# Nanobody swaps against a bacterial YqgF/RNase H-like protein

The target is a bacterial YqgF/RNase H-like domain-containing protein.

Target sequence: MAPETVLLAVDPGREKCGVAVLSPARVLDHRVIPTSGLVRFVADVLGERAVAWAVVGDQTSSGEVRKLLQAHFPGLAVVAVGEEGTTLEARRLYFADHPPRGWRRLLPLSLQVPPVPHDDYAAIALGQRFLAIREGRP

Starting nanobody, numbered sequentially along the chain: QVQLVESGGGLVQPGGSLRLSCVASGFTSSDTEDNWFRQAPGKEREFVAGVPRANGRTYYADSVKGRFTVSRDDAKNTVYLQMNSLKPEDTGVYYCKRVDFRRVEVLWGQGTQVTVSS

Co-folded model of the target and the binder:
């Protein structure tokens, strides 16, 4: 059995980023942070864990985030992951942790909007997509 | 569209060497990872070696470390597997695989046979 892949996932933004730390088995950490804090967050994670991969969404600001991470962490493989469908998956992940209440329980999740920023769930969805694409490795 | 074509397999004696090639047609590699897998008859396909484009850092299955080397030639859109000190256990069909993370696509080649036998 291959060693567990531990990865960072970033949903980039101009002012804030969703970030997540994943293993194949579970989500180890997720949060929304200011974009200005991204390098420190990644440095802290790398100081405590063996992480070989960073995945970023392929949004407009992803090029800037990729350059930033590559400059500070040259050993880290930074890849862009296609985002088609990740918005719906992020919504599903959010509501799994924060179930709708009251009359909203009667509505499909696709008709509901999380009341708070959920960019970290987008980061989780990107990370899970990366792991799923690589499925088939030993 | 895009295809992966392996070549370079054949029959070789134990201790010998082979170099496999995997040529990709029709696409530009930017957010990709290239892997070699192999499959012996009656066994599951197993990972051999990989190289991500992002940092070029190669990695290997324990059974081939020190004997096999994976590399890329981006100008030719080709991935190589240099296999040295071949053993009968290395016999199987070798497949190249390309994962394109941005396009969310997985491509496999048709495979090339490697037989290590005296």
């Amino acid at each position: 059995m291959a060693p567990e892949t531990v990865l960072l996932a970033v949903d980039p933004g101009r002012e804030k980023c969703g970030v997540a730390v994943l293993s194949p088995a579970r989500v180890l950490d997720h949060r929304v942070i200011p974009t200005s804090g991204l390098v420190r967050f990644v440095a802290d994670v790398l100081g405590e864990r063996a992480v070989a991969w960073a995945v970023v969404g392929d949004q407009t600001s992803s090029g800037e985030v990729r350059k930033l991470l590559q400059a500070h962490f040259p050993g880290l493989a930074v890849v862009a992951v296609g985002e088609e469908g990740t918005t719906l998956e992020a919504r599903r992940l959010y509501f799994a942790d924060h179930p709708p209440r009251g009359w909203r329980r009667l509505l499909p999740l696709s008709l509901q909007v999380p009341p708070v920023p959920h960019d970290d769930y987008a980061a989780i969805a990107l990370g899970q997509r990366f792991l799923a694409i690589r499925e088939g490795r030993p | 569209q895009v295809q992966l074509v392996e070549s370079g397999g054949g029959l070789v004696q134990p201790g010998g060497s082979l170099r496999l090639s995997c040529v990709a047609s029709g696409f530009t590699s930017s957010d990709t990872e290239d892997n070699w897998f192999r499959q012996a008859p009656g066994k599951e396909r197993e990972f051999v070696a990989g190289v991500p484009r992002a940092n070029g850092r190669t990695y290997y299955a324990d059974s081939v470390k020190g004997r096999f080397t994976v590399s890329r030639d981006d100008a030719k859109n080709t991935v190589y597997l240099q296999m040295n000190s071949l053993k009968p256990e290395d016999t199987g069909v070798y497949y190249c695989k390309r994962v394109d993370f941005r396009r969310v696509e997985v491509l496999w080649g048709q495979g090339t046979q490697v037989t290590v036998s005296s």

All structures and binding effects described here are predicted by computation; none is measured in a laboratory.

## Lys97→Asp and Phe101→Gln

What happens when the binder's CDR3 takes Lys97→Asp and Phe101→Gln together?

Prediction: Computed binding falls far below that of the starting design, which stays the incumbent. Phe101 normally rests against the target's Val81, Phe130, Ile133 and Arg134, while Lys97 only grazes the surface. The variant has no reliable pose, and this pair alone cannot show which swap is responsible.

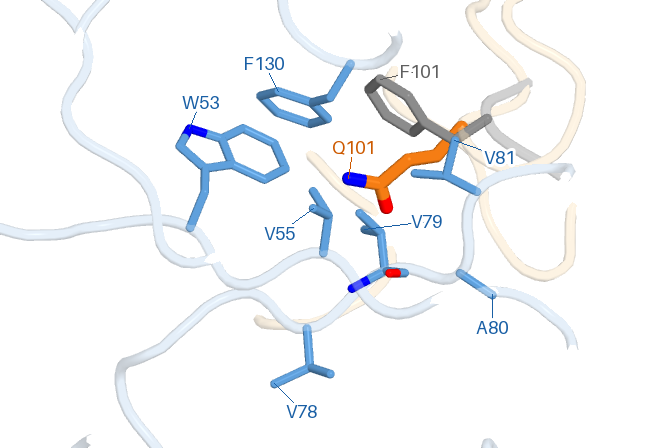
Phe101→Gln laid onto the earlier pose, with the old side chain gray, the new one orange, and target residues including Trp53, Val81 and Phe130 blue. The close-ups each come from a single predicted structure, whose polar contacts are dashed; only those that persist from model to model count as bonds in the text.

## Phe101→Gln

How does the binder fare with Phe101→Gln alone?

Prediction: The loss is again large, with no dependable pose. This swap is sufficient without Asp97. A polar amide is probably a poor substitute for an aromatic ring among the target's hydrophobic Val81, Phe130 and Ile133.

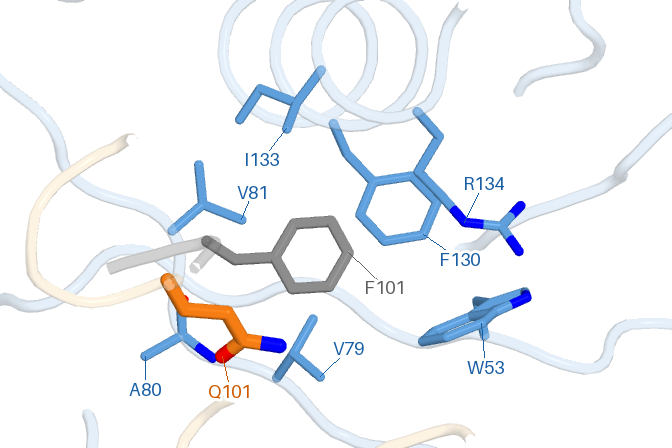
Phe101→Gln overlaid on the earlier pose, near target Val81, Phe130, Ile133 and Arg134.

## Tyr59→Asp

What does Tyr59→Asp do in the binder's CDR2?

Prediction: Computed binding goes up, and this variant becomes the incumbent. Tyr59 hydrogen-bonds to the target's Arg134 and Arg137, whereas Asp59 forms a salt bridge with Arg137. That arginine also gains a salt bridge from binder Glu33 and a hydrogen bond from binder Asn35. This polar network plausibly outweighs the lost packing on target Trp53 and Ala77 and the lost backbone hydrogen bond from binder Arg102 to target Ala80.

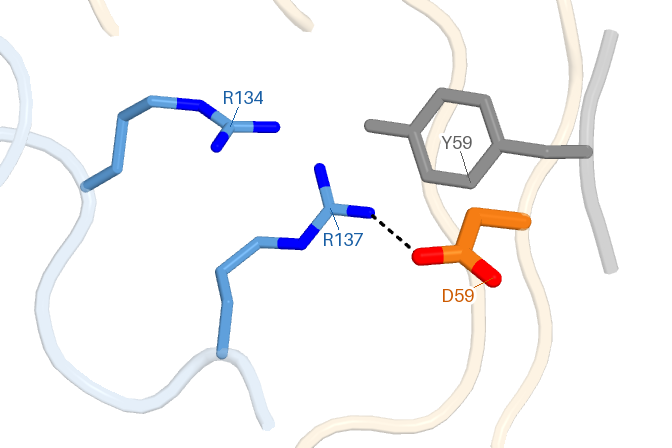
Tyr59→Asp beside target Arg134 and Arg137.

## Val104→Ala

With Asp59 in place, what follows from Val104→Ala in CDR3?

Prediction: The predicted effect is negative, so the incumbent stands. Val104 lies against the target's Gly82 and its helix residues Arg129 and Ile133. Alanine only brushes Arg129 and Ile133, which suggests that a methyl group is too short to fill the space.

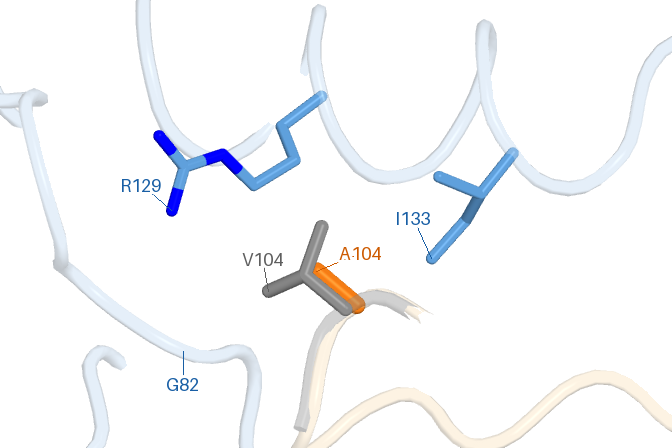
Val104→Ala with target Gly82, Arg129 and Ile133.

## Phe101→Ile

Can Phe101→Ile serve in the binder's CDR3?

Prediction: Predicted binding is sharply reduced, and the model cannot place the variant with confidence. In the incumbent, the ring spans the target's strand residues Val79 and Val81 and helix residues Phe130, Ile133 and Arg134. Isoleucine is also hydrophobic, so size and shape seem to matter too.

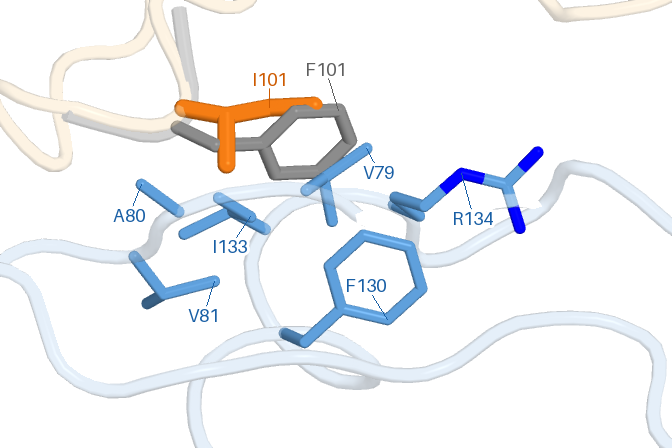
Phe101→Ile among target Val79, Val81, Phe130, Ile133 and Arg134.

## Phe101→Leu

What about Phe101→Leu at the same binder position?

Prediction: This is a large predicted loss. Leucine keeps the backbone hydrogen bond to target Gly82 and still contacts Val79 and Phe130, but its packing on Val81, Ile133 and Arg134 is gone. Binder Asp31 also lets go of target Val79 and Ala80. New contacts near target Arg134 and Arg137 apparently cannot compensate for a partly filled pocket.

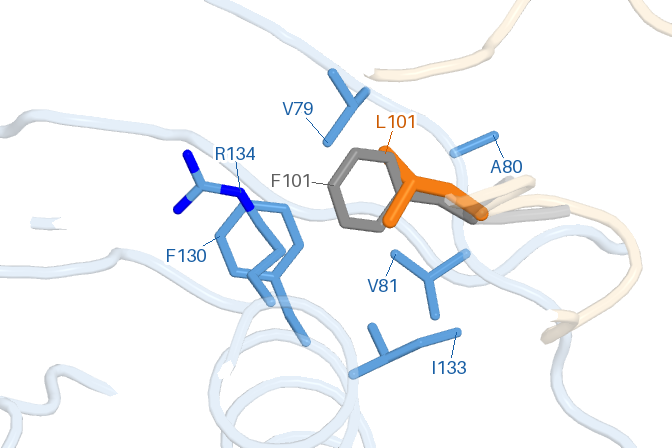
Phe101→Leu near target Val79, Val81, Phe130 and Ile133.

## Arg57→Tyr and Val104→Ala

How does the binder respond to Arg57→Tyr in CDR2 combined with Val104→Ala?

Prediction: Computed binding goes down. Arg57 has no stable partner, and tyrosine only skims the target's Val51 and Ala52. Ala104 retains packing on target Ile133 alone. The pose shifts, and binder Glu33 and Asn35 lose their bonds to target Arg137. Since Ala104 is unfavorable by itself, the tyrosine's own effect is uncertain.

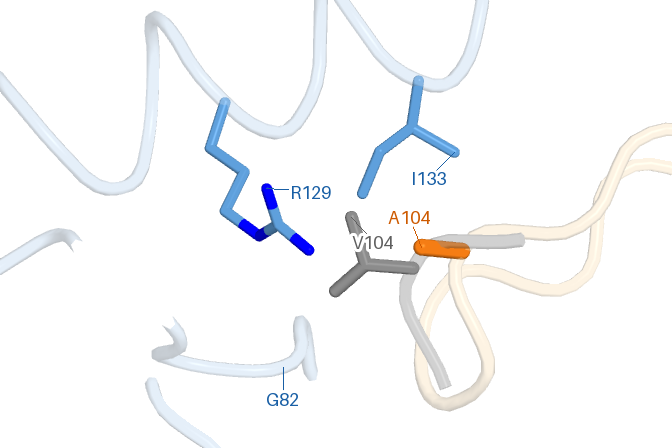
The Val104→Ala swap beside target Gly82, Arg129 and Ile133.

## Gly50→Asp

What comes of Gly50→Asp in the binder's CDR2?

Prediction: The effect is strongly negative, and no trustworthy pose emerges. Gly50 lightly touches the target's Arg137, so an acid might seem a natural partner. There may be no room for the side chain, or it may repel the binder's Glu33 and Asp59, which already engage that arginine.

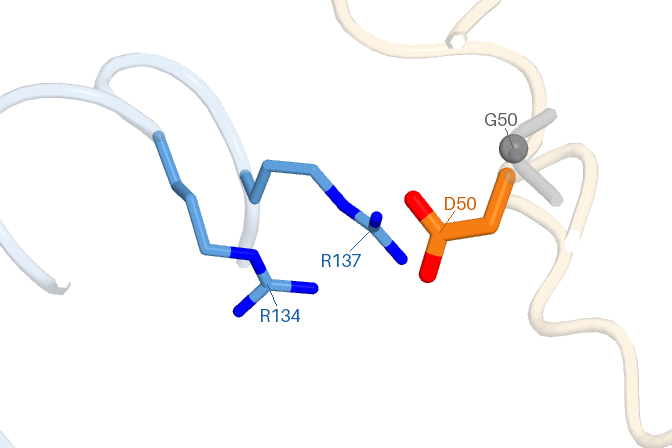
Gly50→Asp placed on the earlier pose, with target Arg134 and Arg137.

## Asp31→Phe and Arg102→Asn

What if the binder carries Asp31→Phe in CDR1 and Arg102→Asn in CDR3?

Prediction: Computed binding drops steeply. Phe31 lies against the target's Arg66, Val79 and Ala80, but lacks the aspartate's salt bridge to Arg66 and hydrogen bond to the Ala80 backbone. The shorter Asn102 gives up the arginine's salt bridge to target Asp58 and makes only glancing contact. Losing these charge pairs is a likely cause, though the blame cannot be divided.

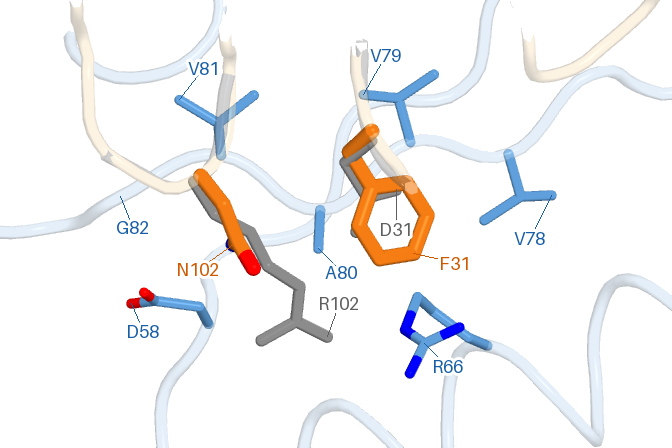
Asp31→Phe and Arg102→Asn near target Asp58, Arg66, Val79 and Ala80.

## Phe101→Leu and Arg102→Leu

How do the neighboring CDR3 swaps Phe101→Leu and Arg102→Leu perform?

Prediction: Together they give a large predicted loss. Leu101 keeps the backbone bond to target Gly82, but its packing shrinks to Phe130. Leu102 contacts target Asp58 and Ala80 without a salt bridge, and binder Asp31 again leaves Val79 and Ala80. Leu101 alone is already very costly, so little can be concluded about Leu102.

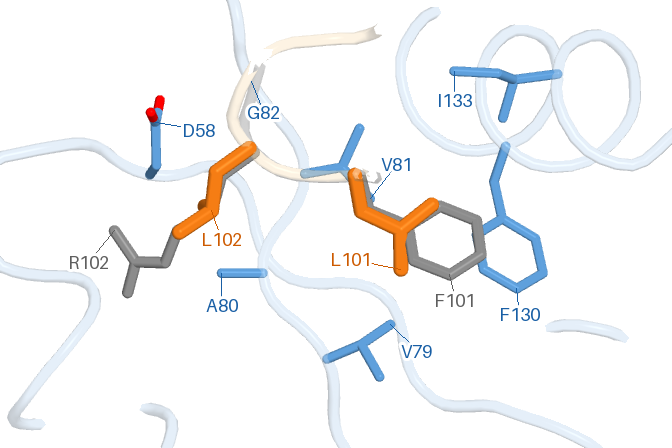
Phe101→Leu and Arg102→Leu with target Asp58, Ala80, Gly82 and Phe130.

## Val104→Glu

What is the effect of Val104→Glu, next to the target's Arg129?

Prediction: Predicted binding is reduced. Glutamate forms a salt bridge with Arg129 and still contacts target Ile133, but loses valine's packing on Gly82. The binder also gains contacts with target Trp53, Gly75 and Ala77, so contacts alone do not explain the result. Perhaps the bridge fails to repay the cost of pulling a charged group away from water.

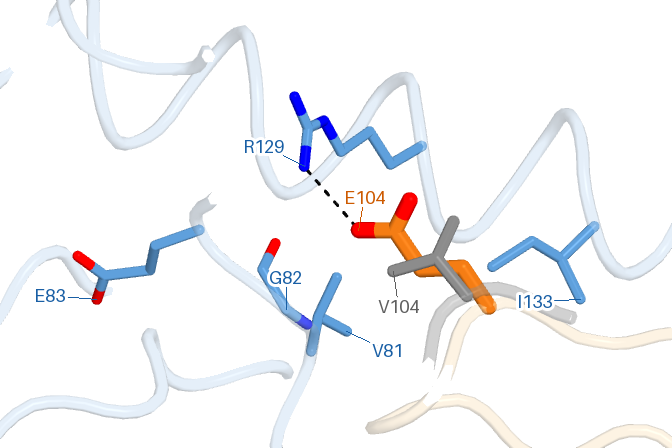
Val104→Glu beside target Gly82, Arg129 and Ile133.

## Asp31→Met and Val104→Ala

Where does pairing Asp31→Met with Val104→Ala leave the binder?

Prediction: Computed binding ends up far below the incumbent's. Met31 touches the target's Val79 but loses the Arg66 salt bridge and the hold on Ala80, while Ala104 only grazes target Arg129 and Ile133. The drop exceeds that of Ala104 alone, suggesting that Asp31's polar bonds matter.

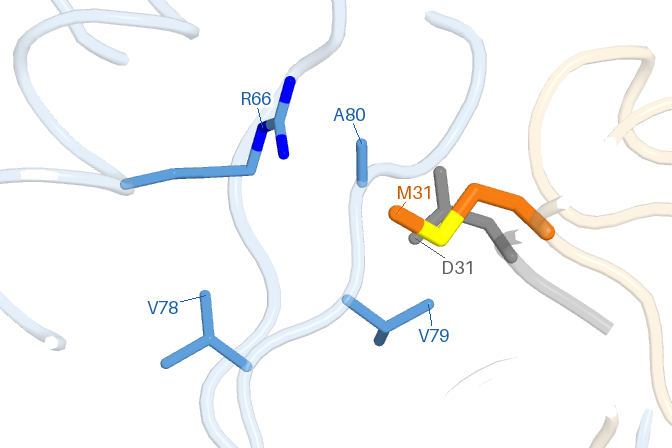
The Asp31→Met swap near target Arg66, Val79 and Ala80.

## Phe101→Asn

How does Phe101→Asn sit in the binder's CDR3?

Prediction: The predicted effect is heavily negative, with no credible pose. Asparagine is both smaller and more polar than phenylalanine, so it probably cannot cover the nonpolar surface of target Val79, Val81, Phe130 and Ile133.

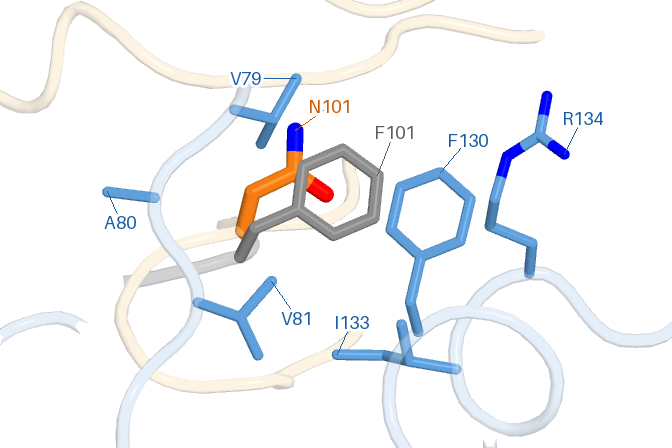
Phe101→Asn superimposed on the earlier pose, among target Val79, Val81, Phe130 and Ile133.

## Glu33→Gln and Val99→Tyr

What results from Glu33→Gln in the binder's CDR1 plus Val99→Tyr in CDR3?

Prediction: Computed binding goes down a long way, and the pose is unresolved. Glu33 forms salt bridges with the target's Arg134 and Arg137, which neutral glutamine cannot do. Val99 rests on target Ile133, where a bulky ring might crowd the interface. Either swap, or both, could be the cause.

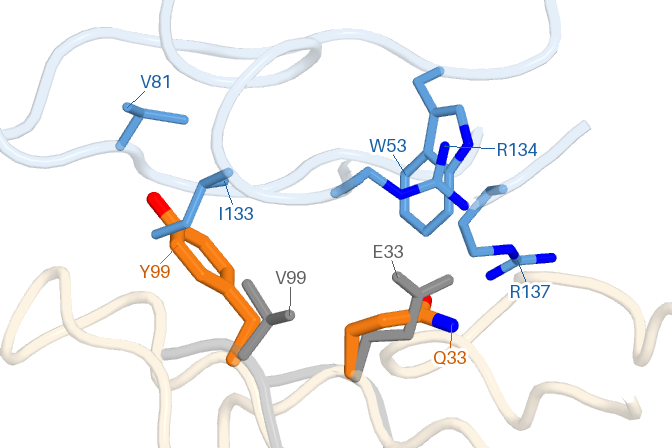
Glu33→Gln and Val99→Tyr laid onto the earlier pose, near target Trp53, Ile133, Arg134 and Arg137.

## Asn35→Pro and Arg57→Gln

What do Asn35→Pro in CDR1 and Arg57→Gln in CDR2 do to the binder?

Prediction: The pair brings a predicted loss. Proline drops Asn35's hydrogen bond to target Arg137, and binder Glu33 and Phe47 lose their contacts with that arginine too. Gln57 merely brushes target Gly75, where Arg57 had no steady partner. The disrupted Arg137 network seems the likelier cause, but neither swap is tested alone.

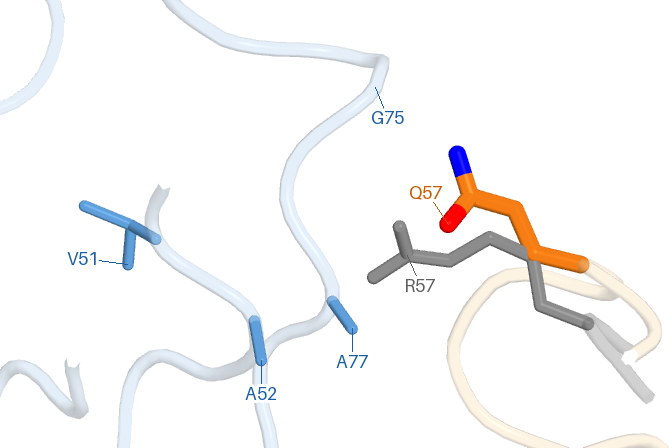
The Arg57→Gln swap with target Val51, Ala52, Gly75 and Ala77.

## Asp59→Glu and Phe101→Val

How does the binder handle Asp59→Glu together with Phe101→Val?

Prediction: Predicted binding is greatly reduced, and the variant finds no convincing pose. Glutamate lengthens the acid that pairs with target Arg137, while valine shrinks the side chain facing target Val81, Phe130 and Ile133. The other swaps at binder position 101 make valine the main suspect, leaving Glu59's effect unknown.

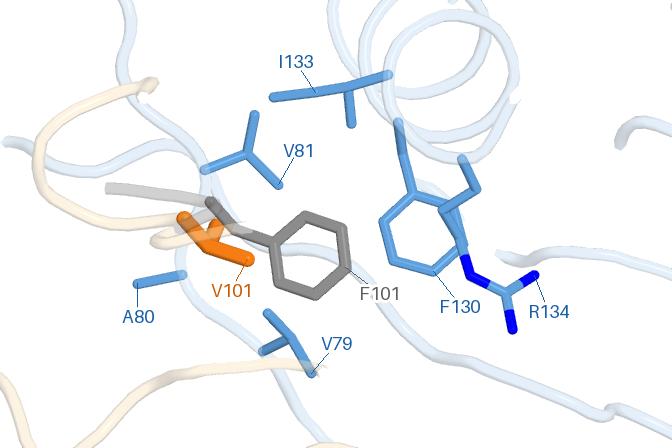
The Phe101→Val swap set on the earlier pose, near target Val79, Val81, Phe130 and Ile133.

## Asp59→Tyr and Val99→Met

What happens with Asp59→Tyr, which restores the binder's original residue, alongside Val99→Met?

Prediction: This is a predicted gain, and the variant becomes the incumbent. Val99 contacts only target Ile133, whereas the longer, flexible methionine also lies against Arg134. Tyr59 hydrogen-bonds to Arg134, and the binder's Asp59, Glu33 and Asn35 bonds to Arg137 disappear. Binder Ala54 regains target Ala77, and Arg102 regains its backbone bond to Ala80.

The variant differs from the starting design only by Met99 and outranks it, so methionine earns the credit for that advance, probably through wider packing on the helix.

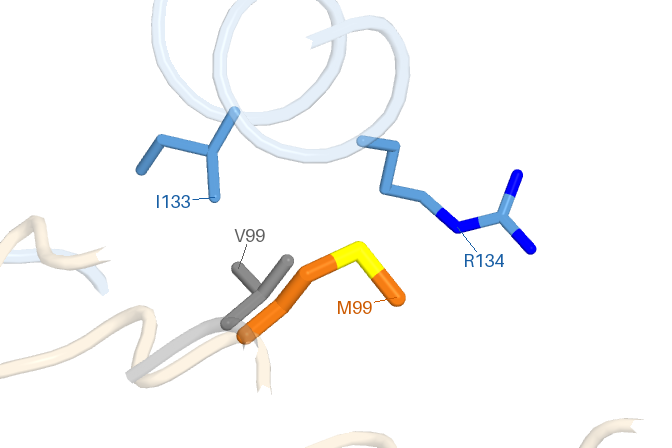
The Val99→Met swap beside target Ile133 and Arg134.

## Met99→Val and Val104→Leu

What follows from Met99→Val combined with Val104→Leu in the binder's CDR3?

Prediction: Computed binding goes down, and the incumbent keeps Met99 and Val104. Val99 loses the packing on target Arg134, while Leu104 reaches the same target residues as valine: Gly82, Arg129 and Ile133. Binder Asn55 and Lys97 gain hydrogen bonds to the target's backbone. Reverting Met99 alone would recreate the lower-ranked starting design, so leucine need not be at fault.

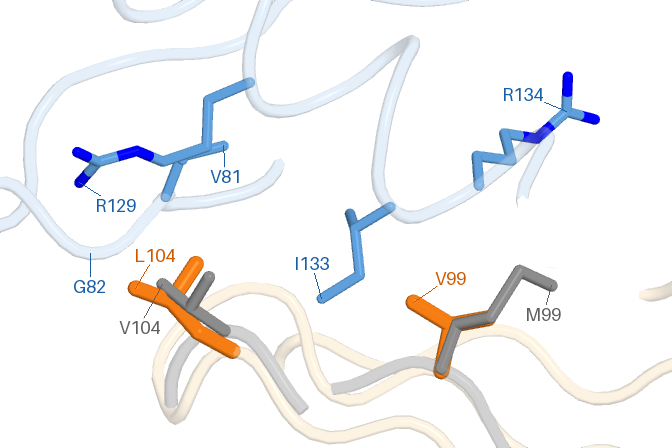
Met99→Val and Val104→Leu with target Gly82, Arg129, Ile133 and Arg134.

## The final design

The best design overall is the starting nanobody with Val99→Met. Its predicted binding is improved over the start, and its interface is modelled with moderate confidence.

Final sequence: QVQLVESGGGLVQPGGSLRLSCVASGFTSSDTEDNWFRQAPGKEREFVAGVPRANGRTYYADSVKGRFTVSRDDAKNTVYLQMNSLKPEDTGVYYCKRMDFRRVEVLWGQGTQVTVSS

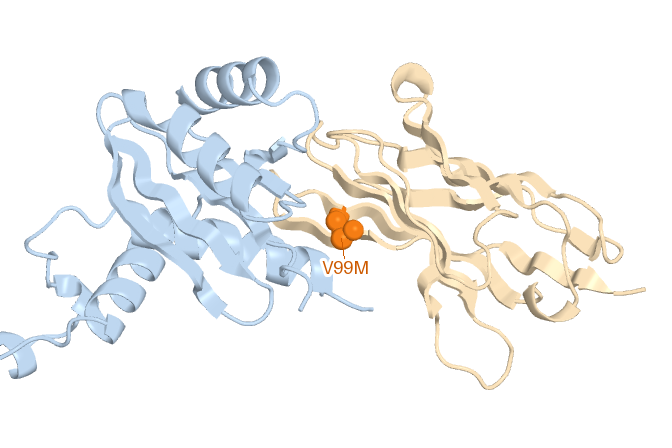
The whole final complex, with the target pale blue, the binder pale orange and the side chain that differs from the start as orange spheres.

## What this target wants from a binder

Above all, the predictions favor phenylalanine at binder position 101, filling the space between the target's Val79 strand and the helix bearing Phe130, Ile133 and Arg134, with a backbone bond to Gly82. Every variant with a smaller aliphatic or polar residue there shows a large predicted loss. Other aromatics are untested.

Nonpolar side chains suit the flanking binder positions. Methionine is favored over valine at 99, where it reaches target Ile133 and Arg134. At 104, valine is favored over alanine and glutamate, while leucine remains unsettled.

Around this core, the predictions support keeping binder Asp31 against target Arg66 and Ala80, Glu33 against Arg134, and Arg102 beside Asp58, although that evidence comes from paired swaps. Binder position 59 takes a polar partner for the target's arginines: aspartate beats tyrosine alongside Val99, but is untested with Met99.

The predictions argue against shrinking the hydrophobic core, removing the surrounding charges, or adding an acid simply because a target arginine is close. At binder positions 50 and 104, that last move lowers computed binding.